Reading a nanobody's interface with propanediol dehydratase

The starting design is a nanobody that sits across a helix and a neighbouring strand of its target, propanediol dehydratase from Fusobacteriaceae (possibly just one domain of it). Every structure and outcome here is computed, and none comes from a binding measurement.

Target sequence: MRREKEKIGINVFYSSKVDINGKLSNILWGIEEEEIPYILIQSEDTDAKIMGSTASKSSKLGVGIGIGEKEVTLYQEKLEMDKPLFRYDLDSDENILRAVGVNGARLIKGNPFIIPEMTGGK

Starting nanobody: QVQLQESGGGLVQAGGSLRLSCAASGRVDGISIMGWYRQAPGKEREFVATITITGRTNYADSVKGRFTISRDNAKNTVYLQMNSLKPEDTAVYYCAAFLGYIGSSRLGNPGEVDYWGQGTQVTVSS

In silico complex, binder last:
Amino acid sequence: MRREKEKIGINVFYSSKVDINGKLSNILWGIEEEEIPYILIQSEDTDAKIMGSTASKSSKLGVGIGIGEKEVTLYQEKLEMDKPLFRYDLDSDENILRAVGVNGARLIKGNPFIIPEMTGGK
Amino acid sequence: QVQLQESGGGLVQAGGSLRLSCAASGRVDGISIMGWYRQAPGKEREFVATITITGRTNYADSVKGRFTISRDNAKNTVYLQMNSLKPEDTAVYYCAAFLGYIGSSRLGNPGEVDYWGQGTQVTVSS
């Protein structure tokens, strides 16, 4: 009869169609490096912009990450759905995917973003 | 709605080794951290080791260098290899799971754990 605890963190929504345990886990590693909490939620949506925007608005920290079938997105809760803060192709290099997570955490901390050497998935 | 099942406990002489396993079942898709806590008679439950979904580990100082935690995400199973066991390691070892990532500084508080196993006894004789 344990009450569900209120969870505070970056909301990370991922499509049920992607493998979060593989290369995409570098996004989670980036958040963990920054010591910011996250909540990992599997979604029936496949659109990273829908998921990322929704995740940010449901987060008490106002930050959300969407991991869809085609791309990864980072949102702050005030951004419009068609204007993610960062967007990269799903098949981006590990360092780019890690940077998404790091920048989600840095958004909360108020630290400067890291910019991957490639401008990821234009 | 997550069930955790430990195995591998037992009696061993000081200096020996044991390997604990814990399999998670049920609604496992949100588990981000798995690990082990232990409780000796008359003492509080204490942090031993954790591993995140990405493989990042944390250890209590008292076990660092002797215990190794590992995880098989496909099987939702965590393992604890315990080497160079001491009588002081005698305790009930509990598998723990967290539904999200919490910062490493919060691991020392058992109240942060979302799910517990039933426990497995480890007894180290002199």

Numbering runs sequentially along each chain, with no antibody scheme. In the binder's CDR2 loop, Thr52 and Thr54 hydrogen-bond to Glu32 on the target helix, and Arg56 forms a salt bridge with it. In CDR3, Tyr101 pairs its backbone with target Tyr38, Ser104 hydrogen-bonds to target Glu35, and Asp114 forms a salt bridge with target Lys7. Ser32 in CDR1 also rests on target Tyr38.

What does G100S + Y101V do in CDR3?

Prediction: The mutant comes out far behind, with no reliable placement on the target. Binder Gly100 only grazes target Tyr38, but Tyr101 lies against target Glu32, Ile36 and Tyr38. Valine probably cannot cover that surface, though serine may also disturb the loop.

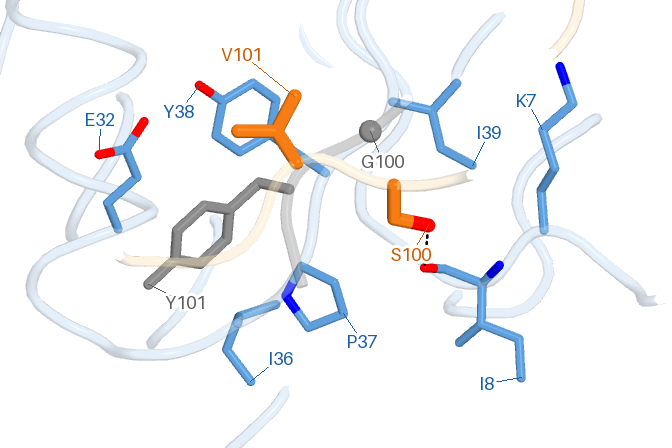
G100S + Y101V near target Glu32, Ile36 and Tyr38, with old side chains gray, new ones orange and target residues blue. The close-ups each come from a single predicted structure, whose polar contacts are dashed; the description keeps to bonds found in a majority of the models.

How does Y101F + P110T fare?

Prediction: It outperforms the start in silico and becomes the working design. Phe101 keeps the ring contacts and backbone pairing, and packs against target Glu35 where tyrosine made a hydrogen bond. Binder position 110 has no lasting target contact before or after. The pair alone cannot tell us which mutation helps.

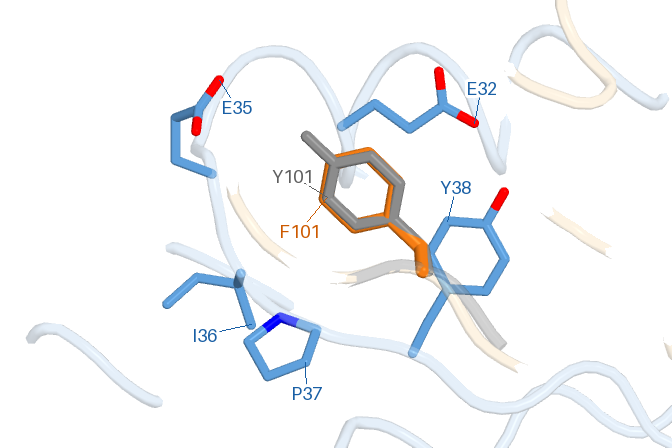
Y101F among target Glu32, Glu35, Ile36 and Tyr38.

What about T54N in CDR2?

Prediction: It is severely damaging. Thr54 nestles among Ser25, Leu28, Trp29 and Glu32 of the target helix, while the mutant finds no dependable pose. Asparagine can hydrogen-bond too, but it lacks the methyl group and compact branching that seem to suit this partly hydrophobic spot.

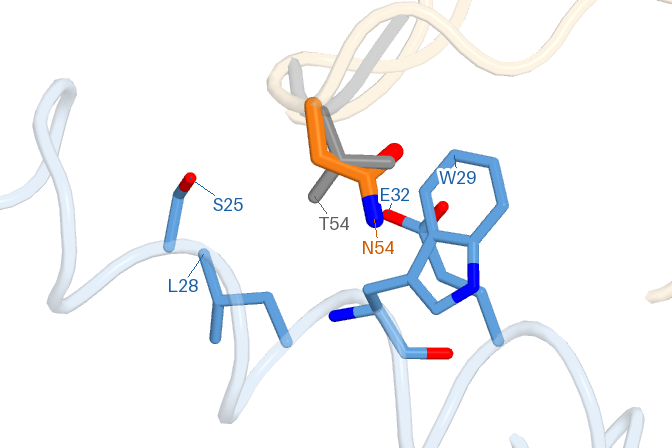
T54N laid onto the earlier pose, beside target Ser25, Leu28, Trp29 and Glu32.

Next door, what is the effect of I53A?

Prediction: The mutant underperforms badly and has no convincing docked position. Ile53 only brushes target Asn21, Leu28, Glu32, Tyr38 and Leu40, so its contacts hardly explain the size of the loss. Its bulk may fill space or support CDR2.

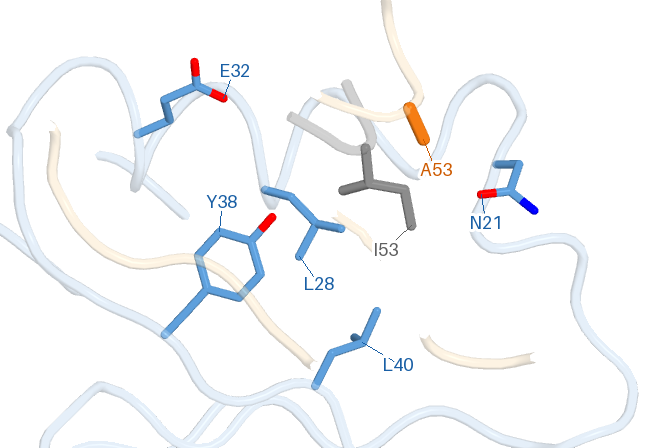
I53A with target Asn21, Leu28, Glu32, Tyr38 and Leu40.

What happens with G103P in CDR3?

Prediction: It comes out ahead and joins the working design. Glycine scarcely reaches target Glu35, whereas proline rests against both Glu35 and Pro37 in the target loop between helix and strand. The ring adds contact surface and may also hold CDR3 in a useful shape.

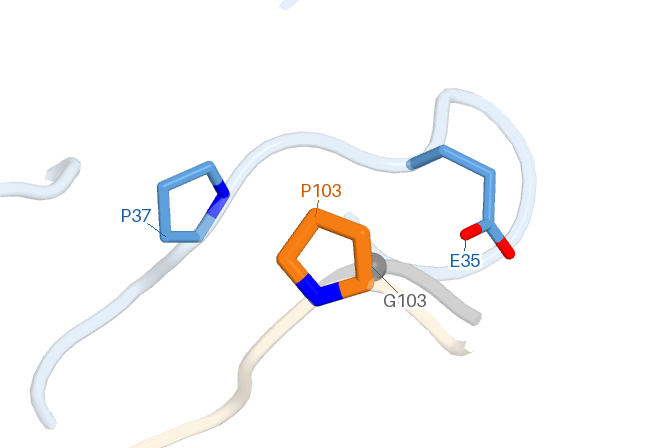
G103P beside target Glu35 and Pro37.

How does D29S + F101Y compare?

Prediction: The pair is tolerated, finishing about level, and is not kept. In CDR1, Ser29 turns glancing contacts into a backbone hydrogen bond with target Tyr14 and packing against target Gln42. Tyr101 trades packing on target Glu35 for a hydrogen bond, and binder Thr54 gains contact with target Ser25. The effects could be small, or they could cancel.

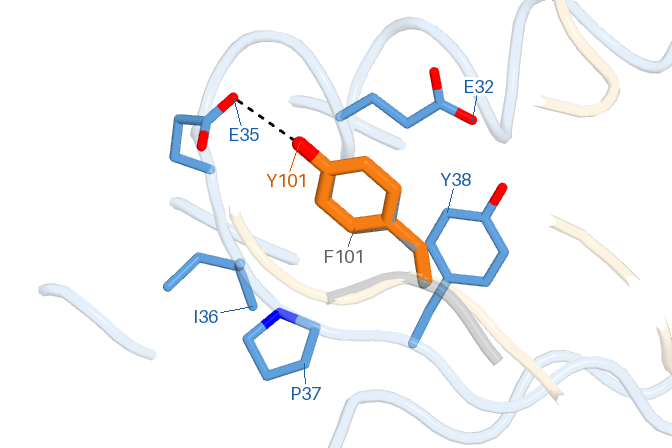
F101Y, one mutation of the pair, with target Glu32, Glu35, Ile36 and Tyr38.

And F101Y by itself?

Prediction: It comes out behind. The hydroxyl again hydrogen-bonds to target Glu35 in place of packing, and the residue's other contacts stay. This isolates a preference for phenylalanine, perhaps because the bond does not repay the cost of taking polar groups out of water.

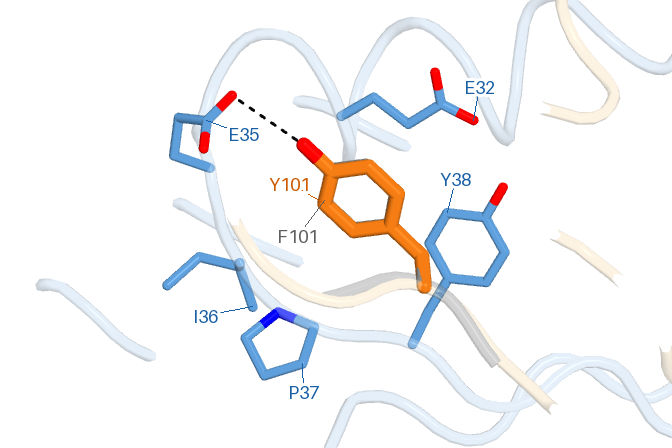
F101Y alone, with target Glu32, Glu35, Ile36 and Tyr38.

What does F101L do at the same position?

Prediction: Leucine is highly damaging, leaving the model unable to place the binder reliably. It is hydrophobic, but smaller than phenylalanine and not flat. The patch formed by target Glu32, Glu35, Ile36 and Tyr38 appears to need an aromatic ring.

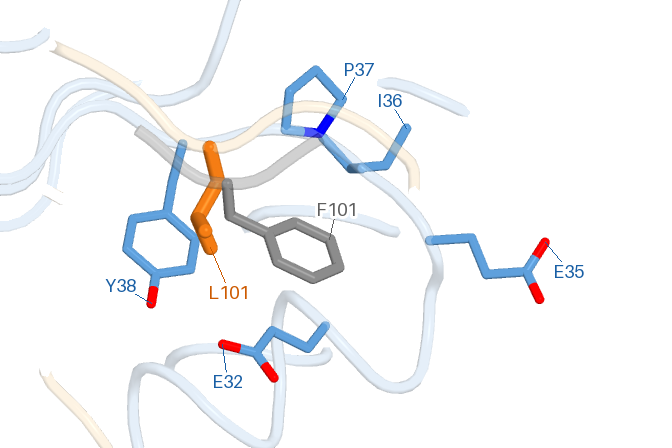
F101L near target Glu32, Glu35, Ile36 and Tyr38.

Where does P103H land?

Prediction: It falls far behind. Histidine still lies against target Glu35 but loses target Pro37. That lost contact, along with the release of proline's backbone constraint, may account for the drop.

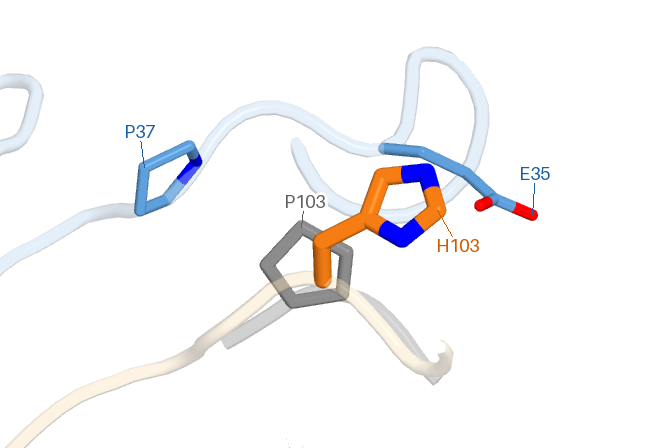
P103H beside target Glu35 and Pro37.

What comes of S32V + G55D, in CDR1 and CDR2?

Prediction: The pair is advantageous, and both mutations enter the working design. Binder Val32 keeps serine's contact with target Tyr38 and also reaches target Leu40, a sensible hydrophobic match. Gly55 skims target Trp29, while Asp55 has no consistent partner, and framework Asn73 loses its hydrogen bond to target Asn21. Valine's extra packing is a plausible explanation, but neither mutation is tested alone.

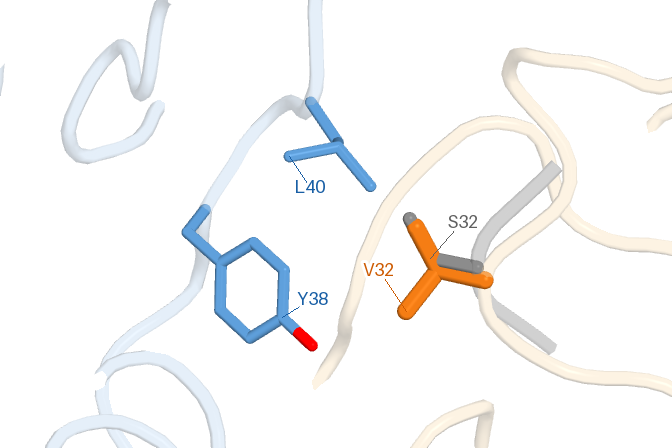
S32V next to target Tyr38 and Leu40.

How does the design respond to R56Y + E112D?

Prediction: It underperforms by a wide margin, with no trustworthy pose. Arg56 lies along target Trp29, Glu32 and Glu33, and neutral tyrosine cannot replace its salt bridge to Glu32. Binder Glu112 only grazes target Lys7, so losing arginine looks the likelier cause, although the two are not separated.

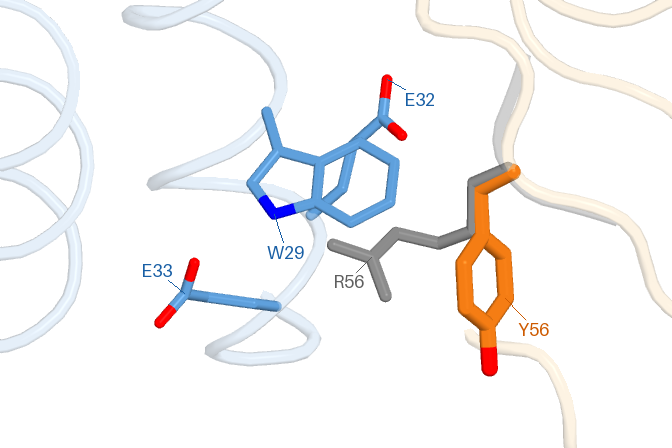
R56Y laid onto the earlier pose, with target Trp29, Glu32 and Glu33.

What about V113L, late in CDR3?

Prediction: It is strongly damaging. Val113 makes a backbone hydrogen bond with target Arg2, while leucine keeps no stable target contact. Valine's branching close to the backbone may help position this part of the loop.

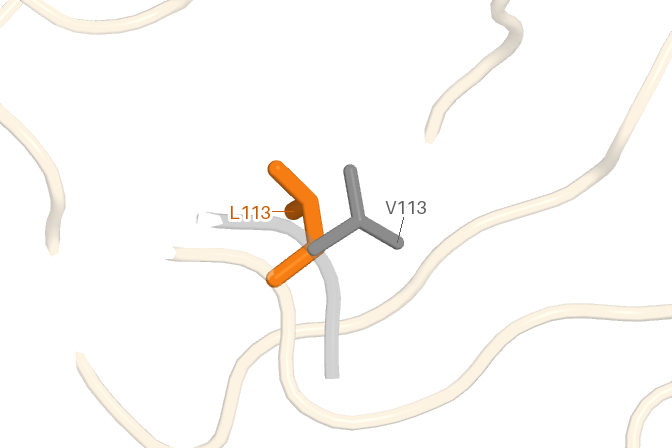
V113L, with no target residue near enough to draw.

What does D29S do on its own?

Prediction: It comes out about even, so Asp29 stays. Both residues only skim target Tyr14 and Gln42, and serine also brushes target Leu40. The hydrogen bond seen in the earlier double mutant does not recur, suggesting a loosely engaged edge of the interface.

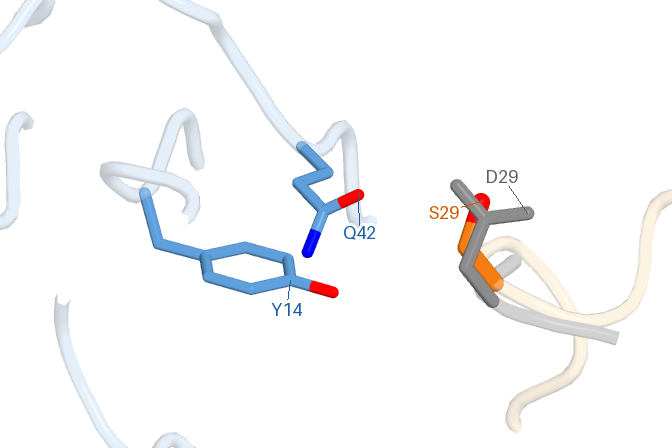
D29S near target Tyr14 and Gln42.

How does F101N + D114E perform?

Prediction: This mutant ends up far behind. Asn101 keeps the backbone pairing with target Tyr38 but no longer covers target Glu35 and Ile36. Binder Thr52 lets go of target Glu32 and Arg56 of target Glu33, though Asp29 gains target Gln42. Glu114 preserves the salt bridge to target Lys7, so suspicion falls on the missing ring, without proof.

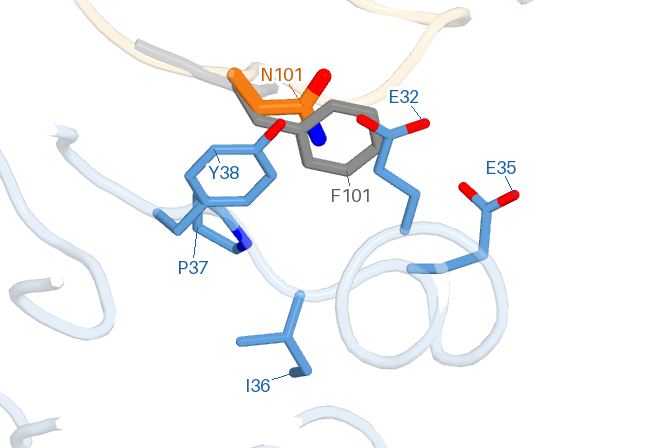
F101N among target Glu32, Glu35, Ile36 and Tyr38.

What is the result of T54N + D114L?

Prediction: It underperforms heavily and cannot be docked with confidence. Leucine has no charge to pair with target Lys7, but T54N was already very damaging alone, so this says little about binder position 114.

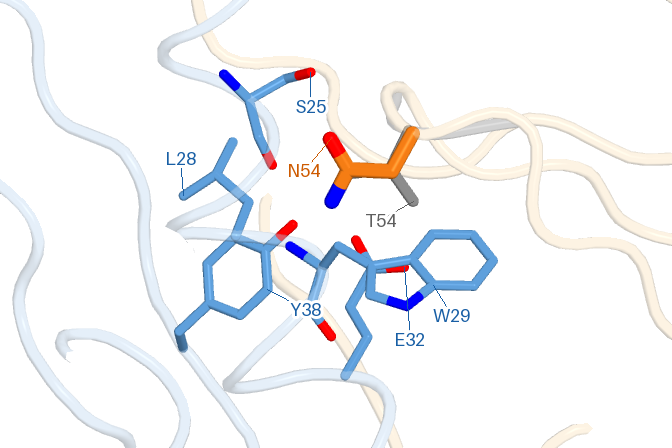
T54N from the double mutant laid onto the earlier pose, near target Ser25, Leu28, Trp29 and Glu32.

And what does T54D do?

Prediction: It comes out far behind. Asp54 touches and hydrogen-bonds to target Trp29, but loses threonine's other helix contacts and puts a negative charge near target Glu32. Binder Thr52 loses that glutamate and Arg56 loses target Trp29, plausibly because repulsion shifts CDR2. New backbone hydrogen bonds, from Leu99 to target Leu40 and Glu112 to target Lys7, do not compensate. Since neutral asparagine also fares badly, shape probably matters as well as charge.

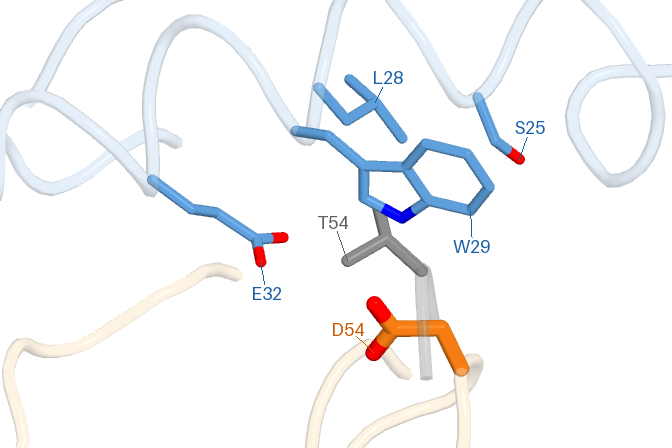
T54D with target Ser25, Leu28, Trp29 and Glu32.

The best design overall carries S32V + G55D + Y101F + G103P + P110T. It comes out far ahead of the start in the prediction, with a confidently modelled interface.

Final nanobody: QVQLQESGGGLVQAGGSLRLSCAASGRVDGIVIMGWYRQAPGKEREFVATITITDRTNYADSVKGRFTISRDNAKNTVYLQMNSLKPEDTAVYYCAAFLGFIPSSRLGNTGEVDYWGQGTQVTVSS

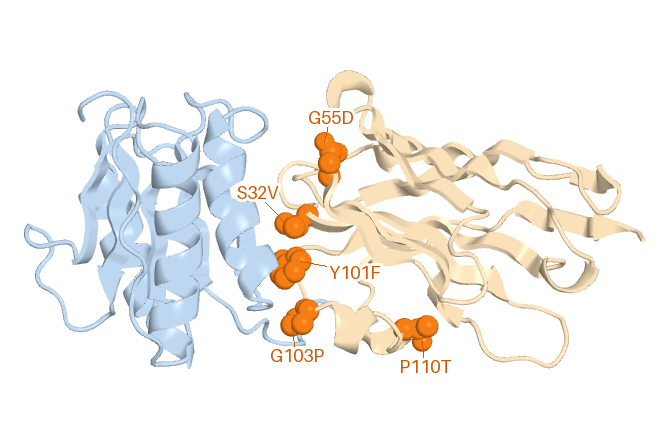
The final complex, with the target pale blue, the binder pale orange and side chains that differ from the start as orange spheres.

Against this target, the predictions favor a binder that surrounds Glu32 on the target helix with two hydroxyls and a positive charge, supplied by Thr52, Thr54 and Arg56, with a bulky Ile53 alongside. On the adjoining target loop and strand, they favor an aromatic ring at binder position 101, phenylalanine over tyrosine, and Pro103 against target Glu35 and Pro37. A small hydrophobic side chain at binder position 32 suits target Tyr38 and Leu40, at least together with Asp55. Binder Ser104 and Asp114 add polar links to target Glu35 and Lys7, though neither is tested in isolation.

The predictions disfavor asparagine or aspartate at binder position 54, non-aromatic residues at 101, alanine at 53, histidine at 103 and even leucine in place of Val113. Position 29 accepts either aspartate or serine. Across these mutants, a close fit of shape is a better guide to predicted binding than an added hydrogen bond.